A minibinder against a deazaflavin-dependent nitroreductase

A tryptophan, its broad ring carried on a strand among aliphatic neighbours, marks this site on a nitroreductase family deazaflavin-dependent oxidoreductase from Alphaproteobacteria. Every structure and outcome here is computed, and none has been measured.

The target: MSTPKFDDIPKDINALIAAHIKQYLTDPEAAHMWDARPVGLPGEATTLLLTTIGRKSGEPRHVPLLYVDDGDGYLIIGSKGGNVDHPVWFLNLQANPECEIRVGAPPIKARARVLEGDERARAWKKITDLHHVYAKYQARADRQIPVVRLEPIKE

The starting binder: MLEKFFEFFEKSEEEYEKKYKKYKNSSNPEERQEFEDYEEHFYPVFNIAEYIYAQYLKSLENQ

Structure prediction before any mutation:
Amino acid sequence: MSTPKFDDIPKDINALIAAHIKQYLTDPEAAHMWDARPVGLPGEATTLLLTTIGRKSGEPRHVPLLYVDDGDGYLIIGSKGGNVDHPVWFLNLQANPECEIRVGAPPIKARARVLEGDERARAWKKITDLHHVYAKYQARADRQIPVVRLEPIKE
Amino acid sequence: MLEKFFEFFEKSEEEYEKKYKKYKNSSNPEERQEFEDYEEHFYPVFNIAEYIYAQYLKSLENQ
């Protein structure tokens, strides 16, 4: 099927992400696989669109993220490349764990739960077995990288 | 080749570091907020790209 078309190749990160968010909001099935060819890589990655409530603004904030399937939930990882600070989306979820997710589909409501103890350890092993890069990020970080489980809410 | 990828992300990292030094702890709260908005998406995209790069390298090693 057709991939998103960038008539002009984005010049910076913000332009690239804005295009992906726009696609996810209008055609989530097409946005599910993010195409890296515009940045010089022959590959794609499966993503979800997380919508949090901004902790300062109260406004919706959208961010596409890698995820790992976990039964009826989804695992997302607050690695921020091993940075000393947590990602903004994690801070938003700490302030308000209610969110929306689009997993290649229209939005569903979800609630975020930060995993701890043995549960986190099992999830971390599952994550790093699938995506080796997270072990690299953890080696850089002076903090334990949070693992968040997004749990769909049935109404 | 990977030249486009390295140029794009090296430039992006340089820009990030410049903005971080100037704005992260600026005395102007509007500048701090602008930086927070800017960085909100930087790492998620970088993480996705690094994942794809790792998968690409793994594909070169396939049997």

The binder's first helix lies against target Ile13 and the loop around Val39. Its second helix runs from basic Lys56 and Arg61 to the hydrophobic patch around Trp34. Mutations are always in the binder, and each design is built on and compared with the current lead, initially the starting binder.

Problem. Would Tyr43Glu/Asn47Tyr/Ile52Met be predicted to outcompete the current lead?

Solution. No, it would plausibly lose badly, and it has no reliable pose. In the lead's second helix, Tyr43 hydrogen-bonds to target Asn83, Asn47 to Tyr134 and Tyr137, and Ile52 nestles by Trp34. Disturbing all three may be too much.

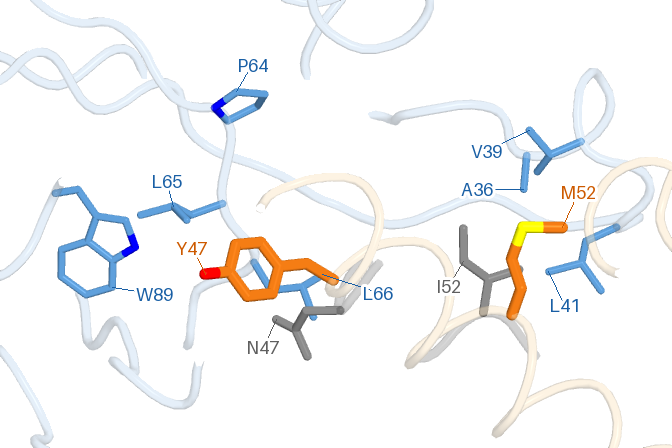
Ile52Met and Asn47Tyr laid onto the lead's pose near target Leu41 and Leu66, with old side chains gray, new ones orange and target residues blue. Each close-up shows one of several predicted models, with close polar atoms joined by dashes; the description keeps to bonds found in a majority of the models.

Problem. What would you expect Gln33Trp/Asp37Trp/Glu50Trp to do to binding?

Solution. Probably nothing. Position 33 loses its hydrogen bond to target Lys56, Trp37 trades the Arg61 salt bridge for the helix bearing Asn14 and Ile17, and Trp50 leaves Tyr137 for Val133. The pose shifts, and new packing perhaps offsets the lost polar contacts.

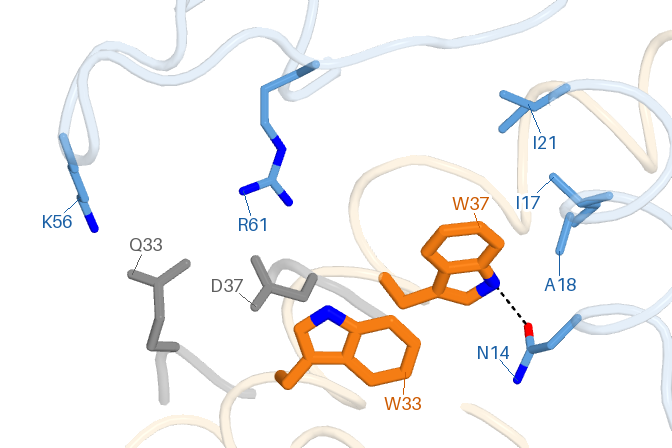
Asp37Trp and Gln33Trp with target Asn14, Ile17, Lys56 and Arg61.

Problem. Is Ile52Phe/Tyr53Val likely to strengthen binding?

Solution. No, predicted binding is far weaker, with no dependable placement. Ile52 fits among target Trp34, Ala36, Leu41 and Ala45, while Tyr53 covers Leu41. A rigid ring may crowd that pocket, or valine may leave Leu41 exposed.

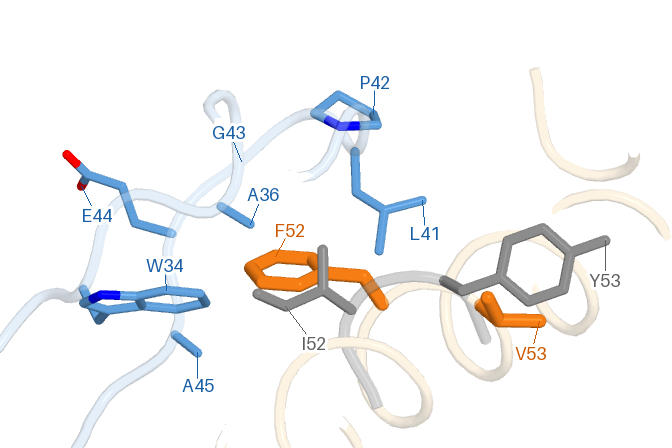
Ile52Phe and Tyr53Val with target Trp34, Ala36, Leu41 and Ala45.

Problem. Would His41Asn/Asn47Thr be expected to beat the lead?

Solution. No, it would plausibly lose. His41 lay against target Ile17, Ile21 and Val63 and bonded to the His62 backbone. In a different pose, Asn41 only grazes Ile9 and Asn14, and Thr47 meets Ile17 instead of the two tyrosines. These polar contacts may have held the helix in register.

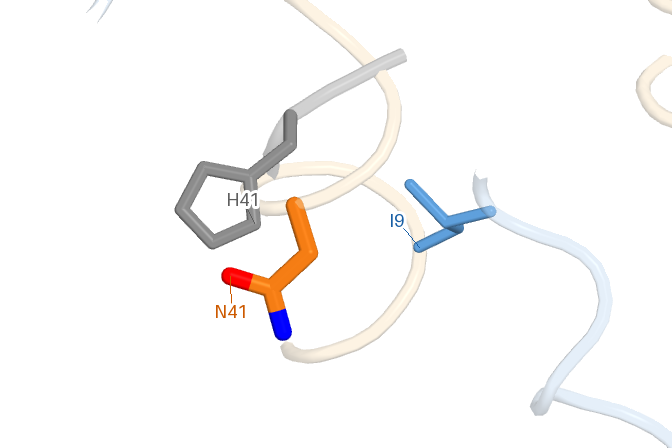
His41Asn near target Ile9, with the old binder laid onto the new pose.

Problem. What should Glu40Arg/Glu50Gln do to binding?

Solution. Probably weaken it greatly, and no pose is trustworthy. Glu40 paired with target Arg61, and Glu50 bonded to Tyr137. Arginine facing arginine is the likelier culprit, since glutamine can still form hydrogen bonds, though neither is tested alone.

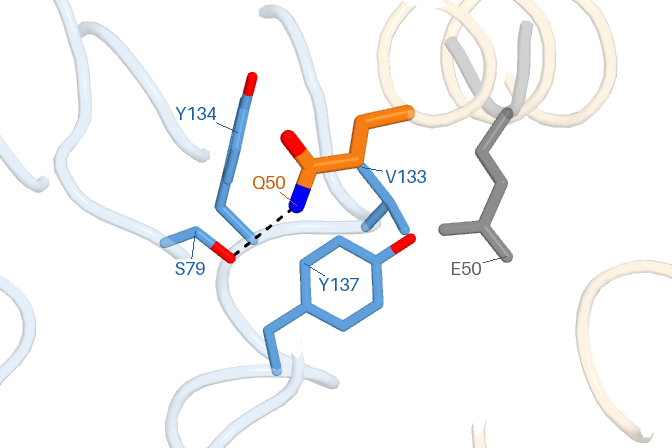
Glu50Gln with target Val133, Tyr134 and Tyr137.

Problem. Is Glu50Arg/Tyr53Asn likely to tighten binding?

Solution. No, it probably weakens it. Arg50 gives up the bond to target Tyr137 and brings positive charge close to Arg140, which suggests repulsion. Asn53 still touches Leu41 but offers less hydrophobic surface.

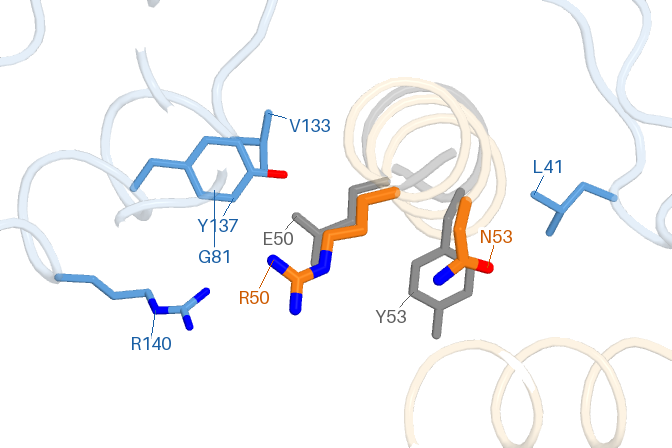
Glu50Arg and Tyr53Asn with target Leu41, Tyr137 and Arg140.

Problem. Would Glu40Asp/Glu50Asn outcompete the lead in prediction?

Solution. Plausibly not; they look evenly matched. The shorter Asp40 swaps the salt bridge with target Arg61 for backbone hydrogen bonds to Val88 and Trp89, apparently a fair exchange. Asn50 hardly reaches Tyr137, so that bond seems dispensable.

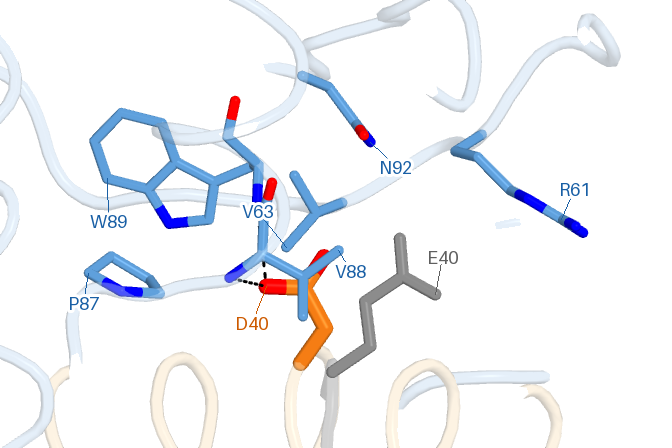
Glu40Asp with target Arg61, Val88 and Trp89.

Problem. What effect on binding would you expect from Met1Phe/Phe5Leu/Phe9His?

Solution. Probably a severe weakening, with no credible pose. Met1 only brushed the target, but first-helix Phe5 and Phe9 covered its loop from Val39 to Leu41. A smaller leucine and a more polar histidine may cover it poorly.

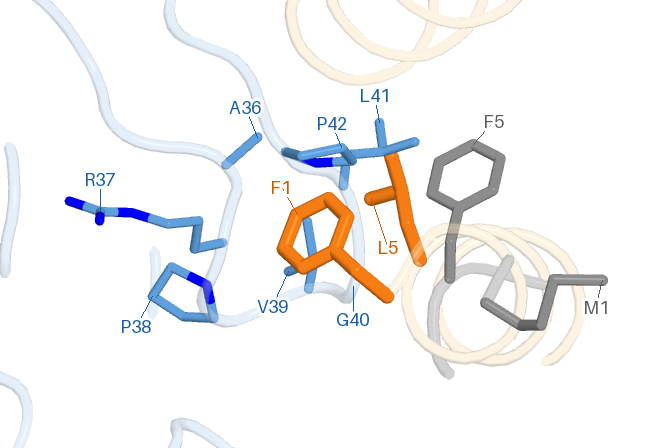
Phe5Leu and Met1Phe laid onto the lead's pose beside target Val39, Gly40 and Leu41.

Problem. Is Lys4Met/Ala49Asp likely to improve binding?

Solution. No, it probably weakens it sharply, leaving the placement uncertain. Lys4 rested on target Ile9 and Gly40, and Ala49 just reached Leu41. Those contacts explain little, though aspartate could put a charge in hydrophobic surroundings.

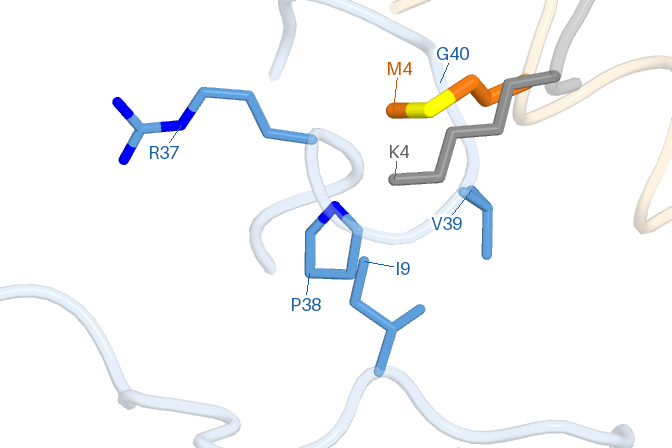
Lys4Met laid onto the lead's pose near target Ile9 and Gly40.

Problem. Would Phe9Lys/Lys24Glu/Glu40Ile be predicted to displace the lead?

Solution. No, it would plausibly lose. Lys9 lets go of target Val39, and the charge reversal at loop position 24 ends a salt bridge with Asp85. Ile40 keeps touching Val88 but cannot pair with Arg61. Any of these losses could contribute.

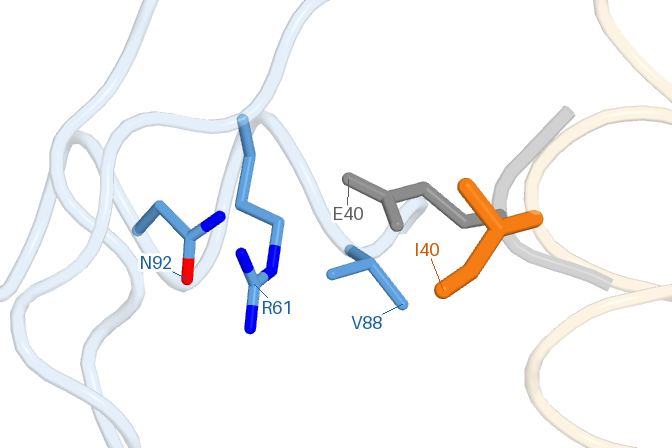
Glu40Ile with target Arg61 and Val88.

Problem. What would you expect of binding with Glu39Asp/Ile48Met/Tyr51Val?

Solution. It probably strengthens, and this design becomes the current lead. Asp39 keeps the salt bridge to target Lys80. Flexible Met48 retains Trp34 and Leu66 and adds Thr47, Pro64 and Leu65, while the smaller Val51 releases Ala45 but holds Leu66 and His131. Better filling of this hydrophobic patch is a reasonable inference, although no mutation is isolated.

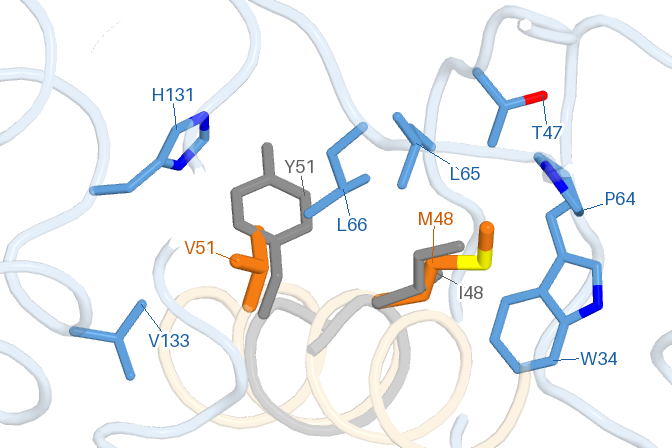
Ile48Met and Tyr51Val with target Trp34, Pro64, Leu66 and His131.

Problem. Is Tyr38Trp/Glu40Val likely to strengthen binding?

Solution. No, it probably weakens it. Tyr38 skimmed target Asn14, whereas Trp38 reaches Phe6 and Ile9, and the first helix sheds several contacts. Val40 touches Val63 and Val88 but, like isoleucine, offers no polar replacement for the Arg61 salt bridge.

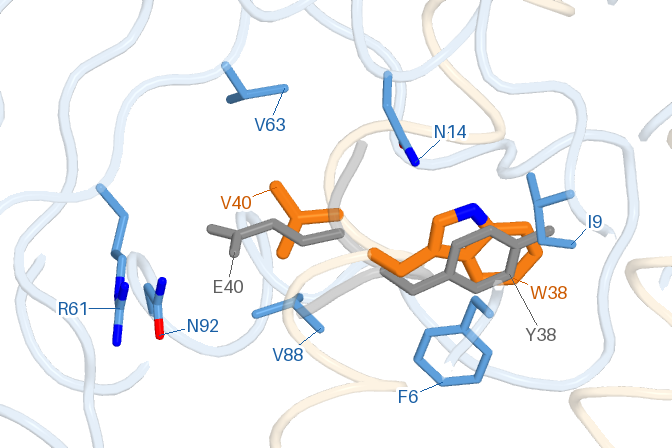
Glu40Val and Tyr38Trp with target Phe6, Ile9, Arg61 and Val88.

Problem. Would Phe5Tyr/Asn28Ile be expected to outcompete the lead?

Solution. Yes, plausibly it would, and both mutations are carried forward. Tyr5 keeps a ring against target Gly40 and Leu41, though the backbone bond to Val39 goes. Loop position 28 has no lasting target contact before or after. The contacts do not explain the gain.

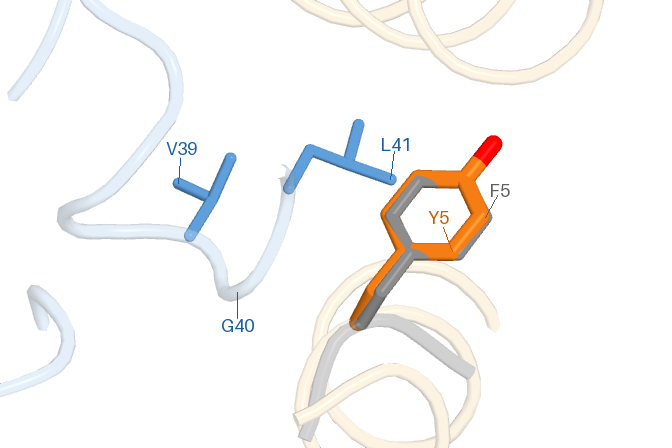
Phe5Tyr with target Val39, Gly40 and Leu41.

Problem. What should Phe42Met/Asn47Thr do to binding?

Solution. Probably weaken it. The binder adopts another pose, with position 42 moving from target Ile13 to Ile9, and position 47 from Tyr134 to Val63. Both Thr47 designs change pose, hinting that asparagine's hydrogen bond helps locate the helix.

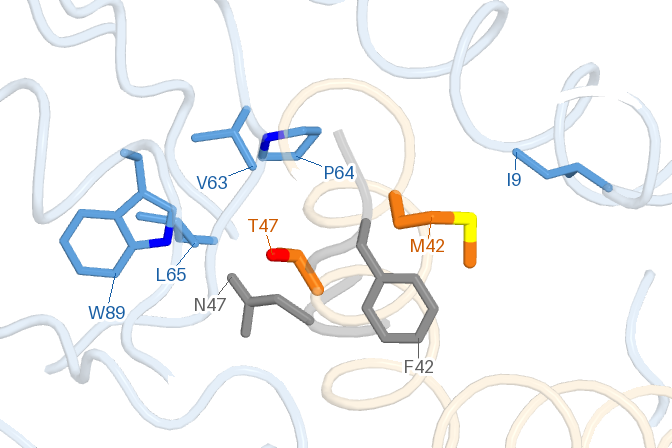
Asn47Thr and Phe42Met near target Ile9 and Val63, with the old binder laid onto the new pose.

Problem. Is Tyr20Phe/Glu40Asp likely to tighten binding?

Solution. No, it is probably neutral. First-helix Tyr20 only grazed target Val84 and Asp85, so Phe20 has little to lose. Asp40 again exchanges Arg61 for the backbone of Val88 and Trp89.

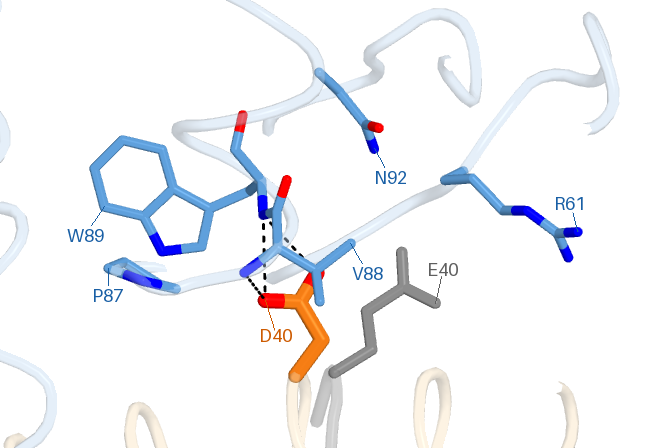
Glu40Asp with target Arg61, Val88 and Trp89.

Problem. Would Glu36Asp/Asp37Glu/Glu40Asp be predicted to beat the lead?

Solution. No, it would plausibly lose, despite keeping every charge. Asp36 loses the salt bridges to target Arg55 and Lys56, Glu37 scarcely meets Arg61, and Asp40 turns to the backbone as before. Asp40 is tolerated in other designs, so losing all these bridges together may be the cost.

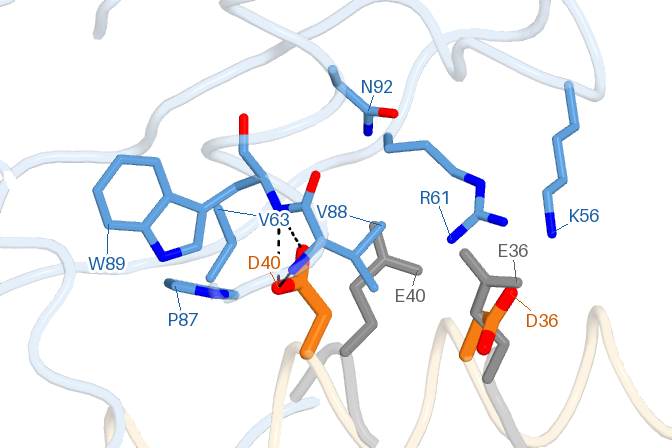
Glu40Asp and Glu36Asp with target Lys56, Arg61, Val88 and Trp89.

Problem. What would you expect Gln33Ser/Pro44Thr to do to binding?

Solution. Probably strengthen it, making this the current lead. Ser33 drops an already marginal contact with target Lys56. Position 44 moves from Val63 and Leu65 to Ile17 and Pro64. Replacing a mid-helix proline restores a backbone hydrogen-bond donor and may steady the helix, though the mutations are not separated.

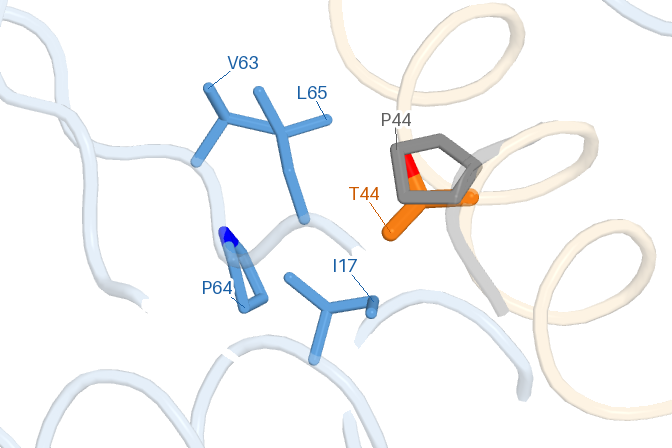
Pro44Thr with target Ile17, Val63, Pro64 and Leu65.

Problem. Is Glu36Phe/Glu40His likely to strengthen binding?

Solution. No, it probably weakens it. Phe36 stays on target Val88 but forfeits the Lys56 salt bridge. His40 exchanges Val63 and the Trp89 backbone for Lys80, Pro87 and Val88. Removing two acids beside a basic surface may outweigh those new contacts.

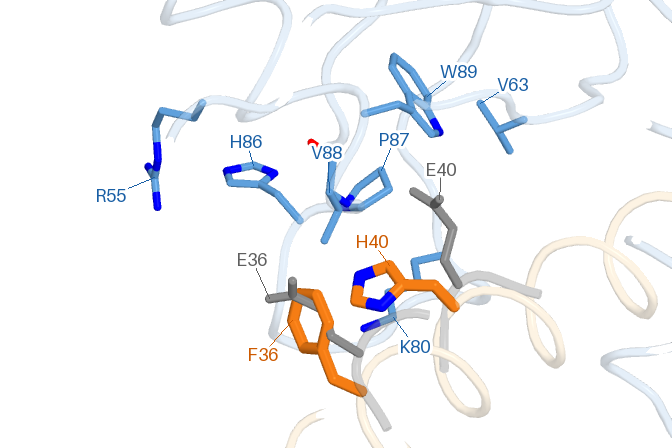
Glu40His and Glu36Phe with target Lys80, Pro87, Val88 and Trp89.

The best design carries Phe5Tyr/Asn28Ile/Gln33Ser/Glu39Asp/Pro44Thr/Ile48Met/Tyr51Val. It is predicted to bind far better than the start, with a confidently modelled interface.

Its sequence: MLEKYFEFFEKSEEEYEKKYKKYKNSSIPEERSEFEDYDEHFYTVFNMAEVIYAQYLKSLENQ

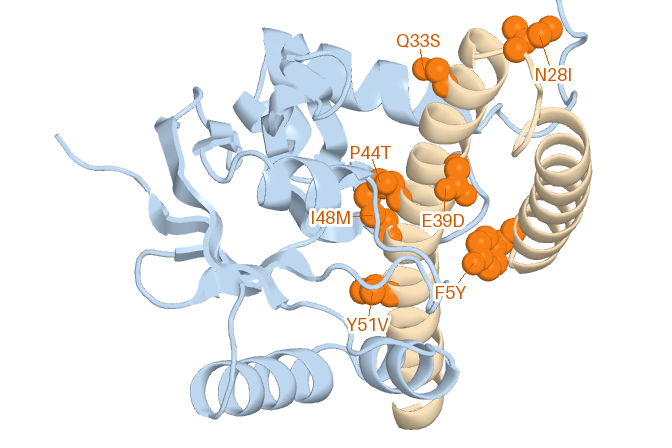
The final complex, with the target pale blue, the binder pale orange and side chains that differ from the start as orange spheres.

The predictions favor a hydrophobic centre with acids to one side, though the mutations always came in groups. Binder Met48, Val51 and Ile52 supply aliphatic packing around target Trp34 and Leu66. Aromatic rings at binder positions 5, 8, 42 and 53 cover target Ile13 and the Val39 to Leu41 loop, and threonine at 44 sits against Ile17 and Pro64. Binder Tyr43 and Asn47 provide hydrogen bonds to target Asn83 and Tyr134, and His41 to Asn14. Binder Glu36, Asp37 and Asp39 pair with target Lys56, Arg61 and Lys80, while position 40 does best as an acid able to reach Arg61 or the Trp89 backbone.

The predictions lean against arginine at binder positions 40 and 50, hydrophobic residues at 40, replacing Asn47 or Ile52, charge at 49, and giving up the rings at 5 and 9 or several salt bridges at once.